# A nanobody meets a BetR domain-containing protein

Our target is a BetR domain-containing protein from Propionicimonas paludicola: MCAMRTNPTATTQRTAAHVRGLIASRNLSRAEVAAAIGMSEAAFGRRVRGQIPFNVDEVEKLAILFGVPASRFLEEVA

Our starting binder is this nanobody: QVQLQESGGGLVQAGGSLRLSCVASGRGSILEQVVWFRQAPGKERKFVAAIAGSRTLYAESVKGRFTISRDNAKNTVHLQMNSLKPEDTAVYYCHSRIRGRRGHYWGKGTQVTVSS

In silico complex, binder last:
Amino acid sequence: MCAMRTNPTATTQRTAAHVRGLIASRNLSRAEVAAAIGMSEAAFGRRVRGQIPFNVDEVEKLAILFGVPASRFLEEVA
Amino acid sequence: QVQLQESGGGLVQAGGSLRLSCVASGRGSILEQVVWFRQAPGKERKFVAAIAGSRTLYAESVKGRFTISRDNAKNTVHLQMNSLKPEDTAVYYCHSRIRGRRGHYWGKGTQVTVSS
């Protein structure tokens, strides 16, 4: 019997989905984005898969890198 | 038609400086957010620096040596590159969102060559 894991919040999953979409639409790699925000690829991977939330400082760096307002990461996914 | 154009590249000796510029062509084209990338031959493209408003972001490898800045009056973004090293040799590209336009735009790139 496996230990129950806490599920990430819908907000965490939504933010991760936006980041994945922006990486693809900018034709960037996960490695490039991770480096730009000062994060290892492994740590970034956990966040873009929605397993761990981005913190507010990381969201701000992503907003600068992608040229979008930080609120974009909280919007409903279309 | 909107195009991004980089300038200021060239050949310089190690320890030298160059100043790159990124401008948008076309009436009413205002740069909102600019990212500089670079790509050395045979290597993957790497992030260098970004500016959005007054906020900036730098790759660790260039902190303290490169400065990204914005001249709103001329609708131009600059990358001041000091203490250049041979490993800074690459084609430098600007990538930008432009106010009132959909999508993102790439420049054609400017060559920076740093000799030993």

The site is mostly helical and draws on two stretches of the target. One includes R26, L28, E32 and A36. The other runs from E60 through the hydrophobic I64 and L65 into a loop at G67. Numbering is sequential along each chain, with no antibody scheme.

Each candidate is built on the best design so far, which we call the reference, and compared with it. Every structure and outcome here is a computational prediction, not an experimental observation.

## CDR1, CDR2 and the end of the helix

We begin in CDR1, with E to I at position 32 and Q to N at position 33. Computationally, this binder compares favorably with the starting design. Q33 hydrogen-bonds to the backbone of target L65, and the shorter N33 also reaches that of I64, still resting against G67. I32 grazes target G67, where the glutamate has no lasting contact. A helix end exposes backbone carbonyls that plausibly suit asparagine, though either mutation could be responsible. Both go forward in the new reference.

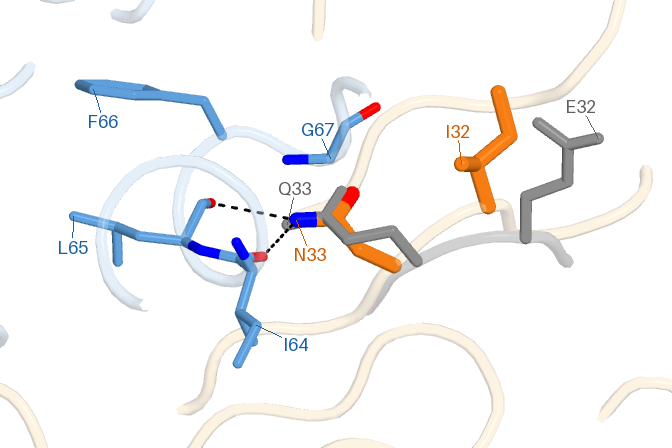
E to I at position 32 and Q to N at position 33 beside target I64, L65 and G67, with old side chains gray, new ones orange and target residues blue. Here and below, any dashes link polar atoms that lie close in one sampled model; the text follows the consensus of the predictions, so the two can differ.

Next comes R to V at position 55, in CDR2. The predicted interaction loses a great deal of strength against the reference. Valine still touches target I64 but cannot replace arginine's salt bridge to E60, and the binder's A52 and L57 lose their hold on I64. Arginine's charge and reach may both matter, and we keep it.

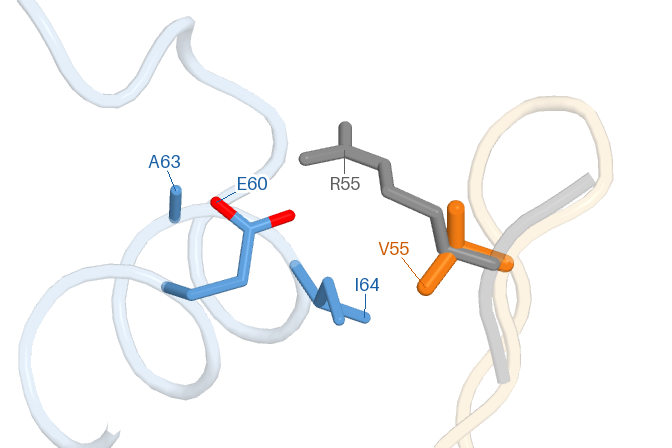
R to V at position 55, with target E60 and I64.

Now take N to S at position 33 with L to V at position 57. From what the model says, the pair likely diminishes binding sharply. In the reference, N33 bonds to the target backbone and L57 lies against target K61 and I64. Shorter side chains might fall short of those partners, but there is no reliable structure to tell us.

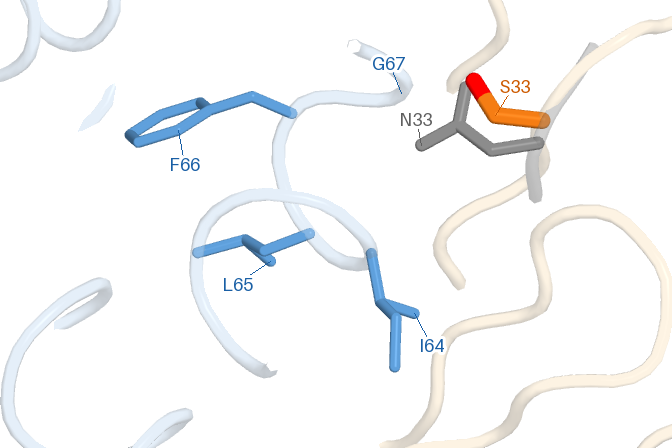
N to S at position 33, with target I64, L65 and G67.

## Around target R26 and G67

This candidate combines V to I at position 35, in CDR1, with R to S at position 97, in CDR3. Computationally, it binds comparably to the reference, which stays. Isoleucine meets target L65 as valine does. Serine gives up arginine's packing on target R26 and its hydrogen bond to the G67 backbone, but also removes a positive charge beside R26.

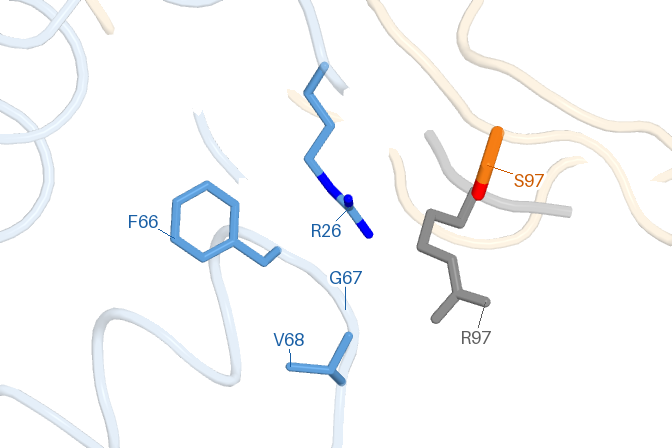
R to S at position 97, with target R26 and G67.

What about R to S at position 97 alone? The modelled interaction keeps about the strength of the reference. The same arginine contacts vanish, while binder H95 gains a hydrogen bond to the backbone of target R26. That bond and the relief of repulsion may offset the losses. R97 stays.

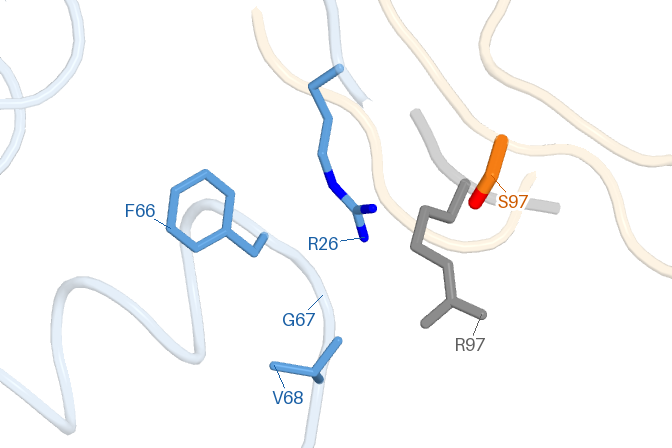
R to S at position 97, with target R26, F66, G67 and V68.

We turn to I to V at position 32 and A to V at position 52. The model says these likely weaken binding severely. In the reference, I32 brushes target G67 and A52, in CDR2, sits on target I64. A branched valine might fit poorly at 52, but the candidate cannot be placed with confidence, so the cause remains open.

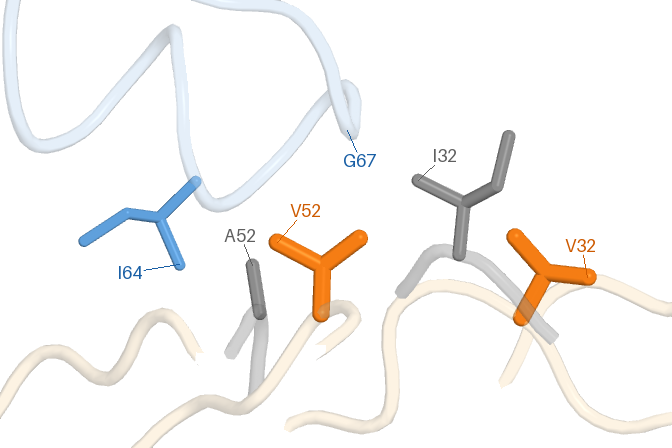
I to V at position 32 and A to V at position 52, with target I64 and G67.

In CDR3, we try H to S at position 104. Computationally, this binder compares favorably with the reference. Histidine lies against target R26 and hydrogen-bonds to the backbone of S25 and R26, whereas serine only skims them. Elsewhere, binder I32 settles onto target G67. The local contacts do not explain the gain, though less bulk may let the nanobody seat better. This becomes the reference.

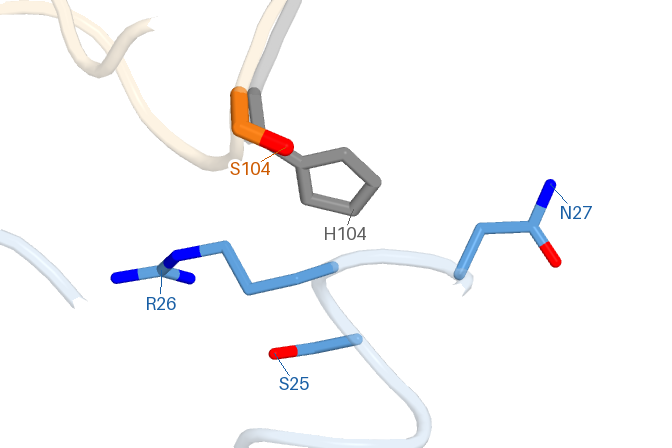
H to S at position 104, with target S25, R26 and N27.

Next are I to Q at position 32 and S to Y at position 104. The predicted interaction loses strength against the reference. Tyrosine leans on target R26 while binder R97 leaves it, and glutamine drops isoleucine's contact with target G67. Either the added bulk or the lost packing could be the cost.

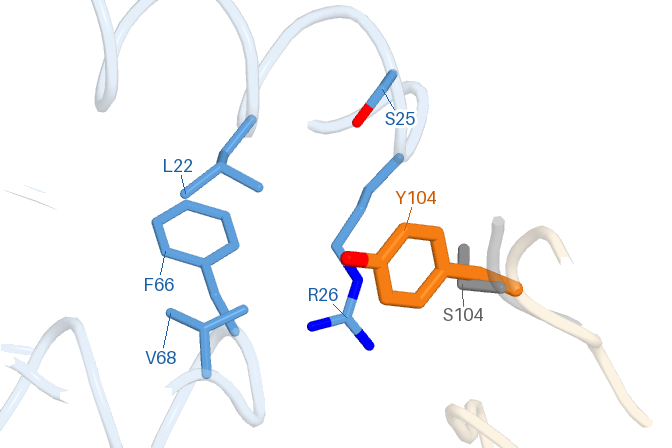
S to Y at position 104, with target S25, R26 and F66.

## The I64 helix and the R26 flank

In CDR2, consider R to Y at position 55 with L to M at position 57. From what the model says, they likely diminish binding. Methionine keeps leucine's contacts with target K61 and I64 and adds A36. Tyrosine stays on I64 but has no charge to pair with target E60, a plausible cause that this pair cannot isolate.

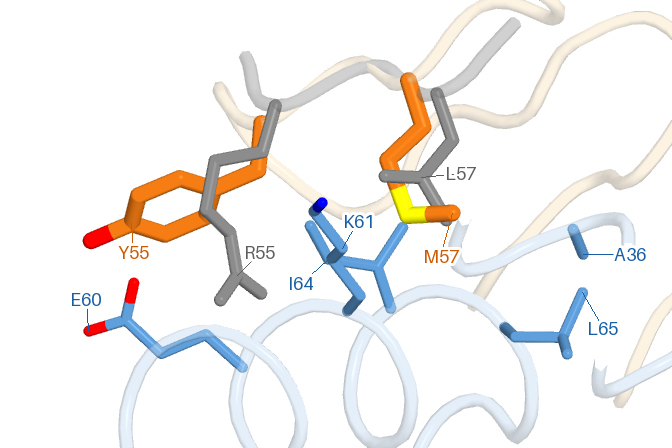
R to Y at position 55 and L to M at position 57, with target A36, E60, K61 and I64.

Now we make R to Y at position 97. Computationally, this candidate binds less well than the reference. The ring keeps contact with target R26 and removes the charge repulsion, but loses arginine's packing and backbone hydrogen bond at G67. Binder N33 and R45 also lose bonds to the target backbone, at I64 and N27 respectively. Those losses appear to outweigh the relief.

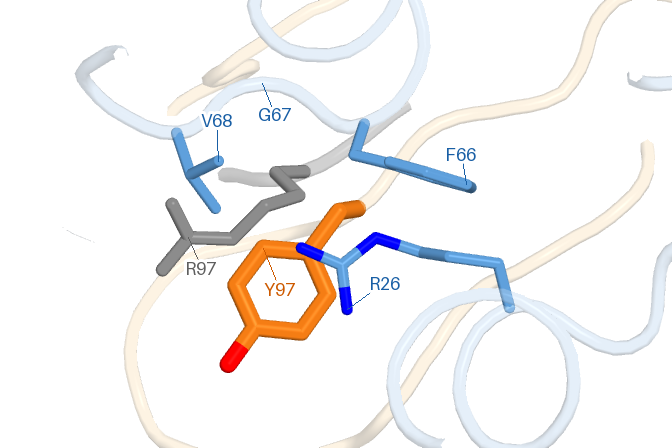
R to Y at position 97, with target R26 and G67.

Then come A to M at position 52 and R to I at position 55. The modelled interaction is far weaker than the reference's. Methionine extends alanine's contact with target I64 to G67, while isoleucine touches I64 without the salt bridge to E60. The result echoes valine at 55, although methionine may share the blame.

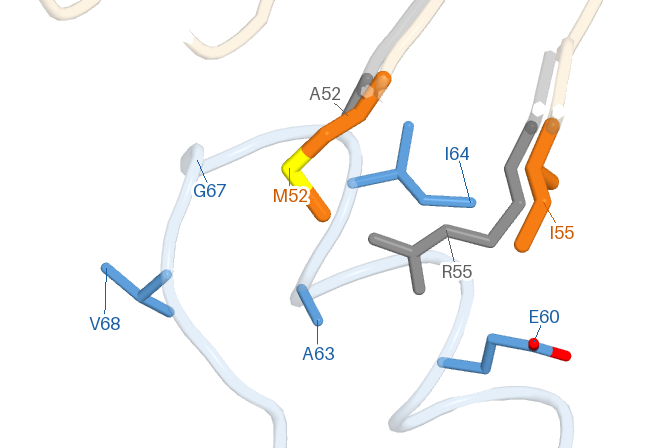
A to M at position 52 and R to I at position 55, with target E60, I64 and G67.

Take S to D at position 104. The model says it likely has little effect on binding. Aspartate rests against target R26, which serine only skims, but no salt bridge appears despite their opposite charges. Another compact side chain seems acceptable here, and S104 stays.

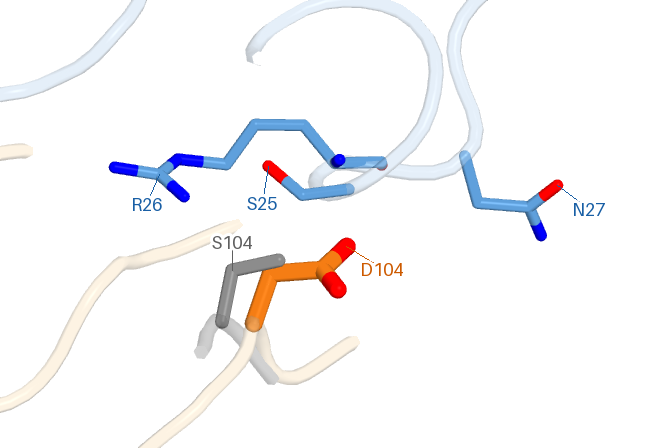
S to D at position 104, with target S25, R26 and N27.

## Target L65 and the adjoining loop

Back in CDR1, we have N to R at position 33. Computationally, this binder compares very unfavorably with the reference. Arginine spreads over target L65, F66 and G67 and keeps the backbone bond to L65. However, it loses asparagine's bond to I64 and brings a positive charge near target R26. Broader contact apparently cannot make up for mismatched chemistry.

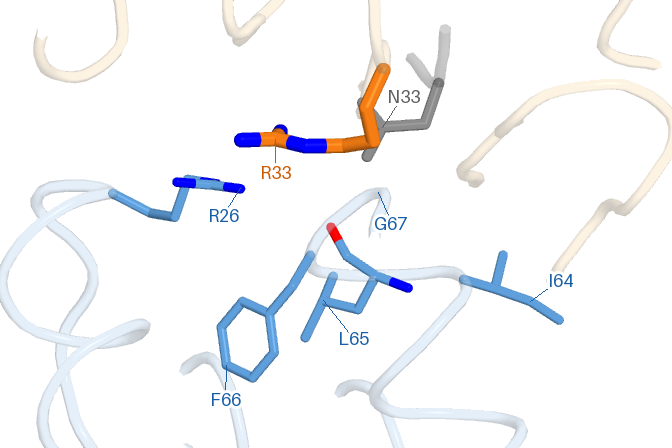
N to R at position 33, with target R26, I64, L65 and G67.

Next we pair V to W at position 35 with R to K at position 97. The predicted interaction loses much of the reference's strength. Valine touches only target L65, while tryptophan also reaches R26, L28 and F66 and bonds to the L65 backbone. Lysine stays on target R26 but lets go of G67, and binder I32, R45 and A52 all lose contacts. The large ring may be shifting the interface, though we cannot separate its effect from lysine's.

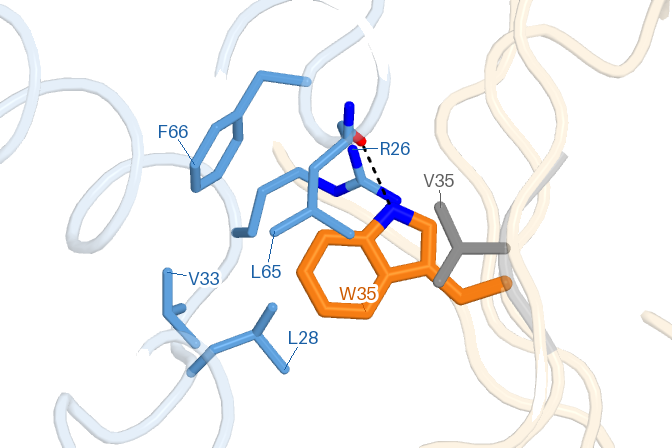
V to W at position 35, with target R26, L28, L65 and F66.

We revisit R to S at position 97, now with S104 in the binder. From what the model says, it likely diminishes binding. Serine hydrogen-bonds to target R26, but arginine's hold on G67 goes, as does the bond from binder N33 to target I64. This mutation is neutral alongside H104, so the value of R97 seems to depend on position 104.

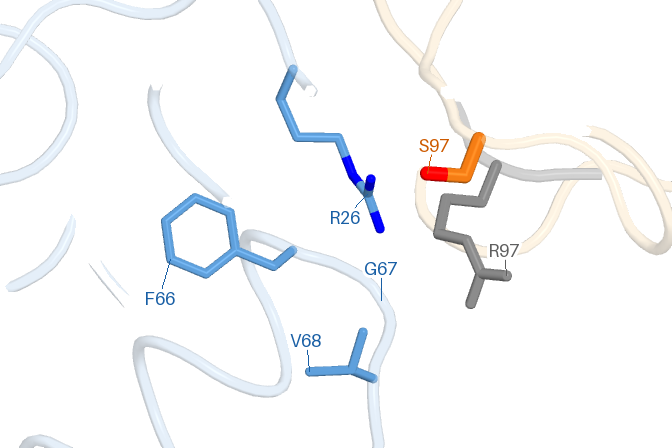
R to S at position 97, with target R26, G67 and V68.

Now combine A to V at position 52 with S to H at position 104. Computationally, this candidate binds far less well than the reference. Valine touches target G67 in place of I64, and binder N33 loses its bond to I64. Histidine regains its packing on target R26 and its bond to the S25 backbone. Restoring it undoes an earlier gain, and valine may add to the cost.

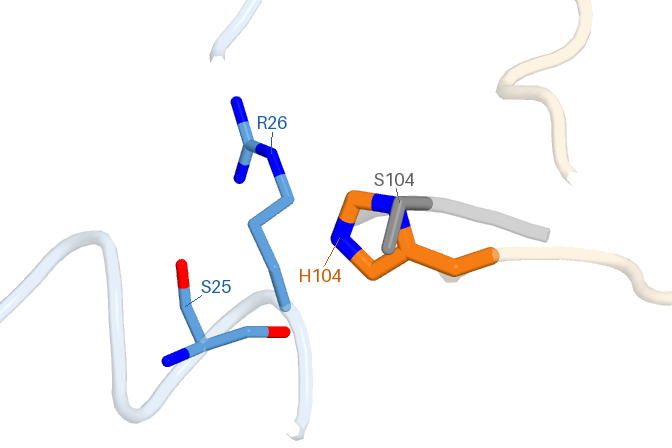
S to H at position 104, with target S25 and R26.

Next is R to G at position 97. The modelled interaction loses strength against the reference. Glycine keeps none of arginine's contacts with target R26 and G67, and binder N33 and R45 again lose bonds to the target backbone. Together with tyrosine and serine, this suggests that R97 helps steady the wider interface in this reference.

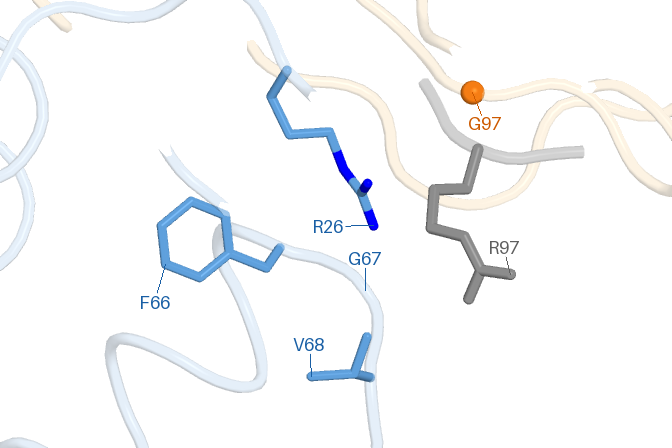
R to G at position 97, with target R26 and G67.

## The base of CDR2

Consider I to Y at position 51. The model says it likely weakens binding. Isoleucine just brushes target I64, and tyrosine finds no stable partner on the target. Yet binder I32, R45 and R97 all lose contacts, so the ring may act indirectly, by disturbing the nanobody's own packing.

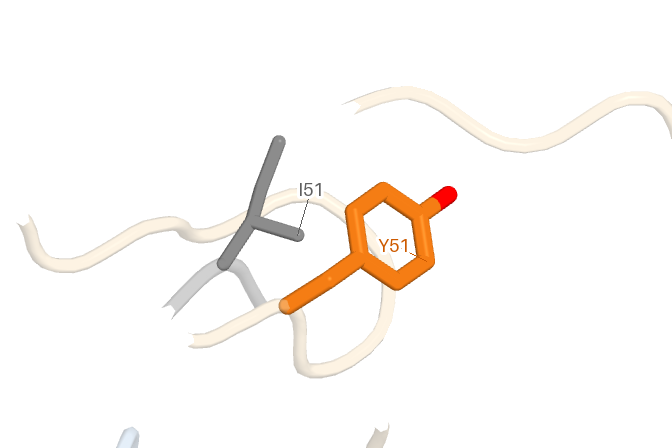
I to Y at position 51, with no target residue near enough to draw.

One residue along, we make A to K at position 52. Computationally, this binder compares favorably with the reference. Alanine touches target I64, while lysine spans I64 and G67. No salt bridge appears, so its long hydrocarbon stem may supply the benefit. Methionine makes the same contacts in a much poorer candidate, but that one also lacks R55. K52 goes forward.

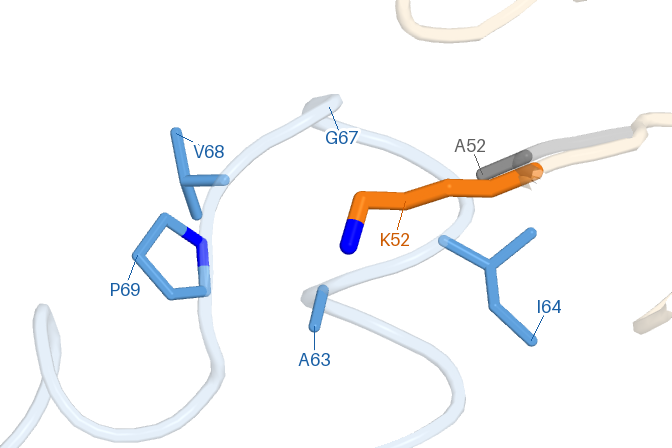
A to K at position 52, with target A63, I64 and G67.

## The interface as a whole

The best design overall carries I32, N33, K52 and S104, and is predicted to bind far better than the start, with a confidently modelled interface. Its sequence is: QVQLQESGGGLVQAGGSLRLSCVASGRGSILINVVWFRQAPGKERKFVAAIKGSRTLYAESVKGRFTISRDNAKNTVHLQMNSLKPEDTAVYYCHSRIRGRRGSYWGKGTQVTVSS

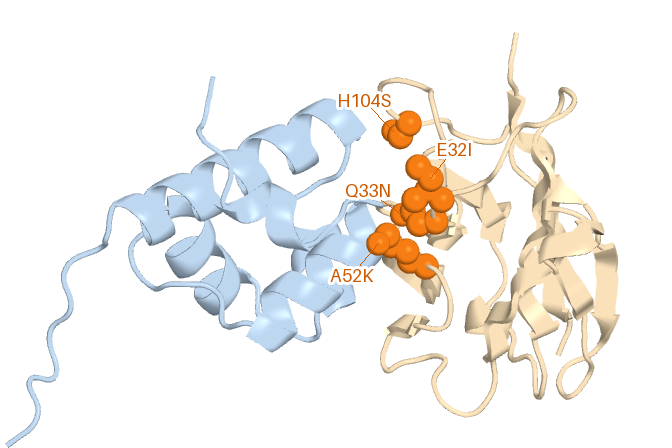
The final complex, with the target pale blue, the binder pale orange and side chains that differ from the start as orange spheres.

So what does this target want? The predictions favor a short amide at binder position 33, bonding to the backbone of target I64 and L65, with nonpolar contact around it. Binder I32 and K52 cover target G67, while K52, R55 and L57 meet target I64, and V35 and F47 meet target L65. In the framework, which these candidates leave untested, F37 and W106 rest on target L28, and R45 forms a salt bridge with target E32.

They also favor arginine at 55, although its salt bridge to target E60 is absent from the final model, so that pairing may not be its whole contribution. Beside target R26, they favor a compact residue at 104 together with arginine at 97, which reaches the target's G67 backbone despite the nearby like charge.

They discourage arginine at 33 and tyrosine at 51 and, on the weaker evidence of paired mutations, tryptophan at 35 and valine at 52. Above all, they warn against gaining extra packing at the expense of existing hydrogen bonds to the target's backbone.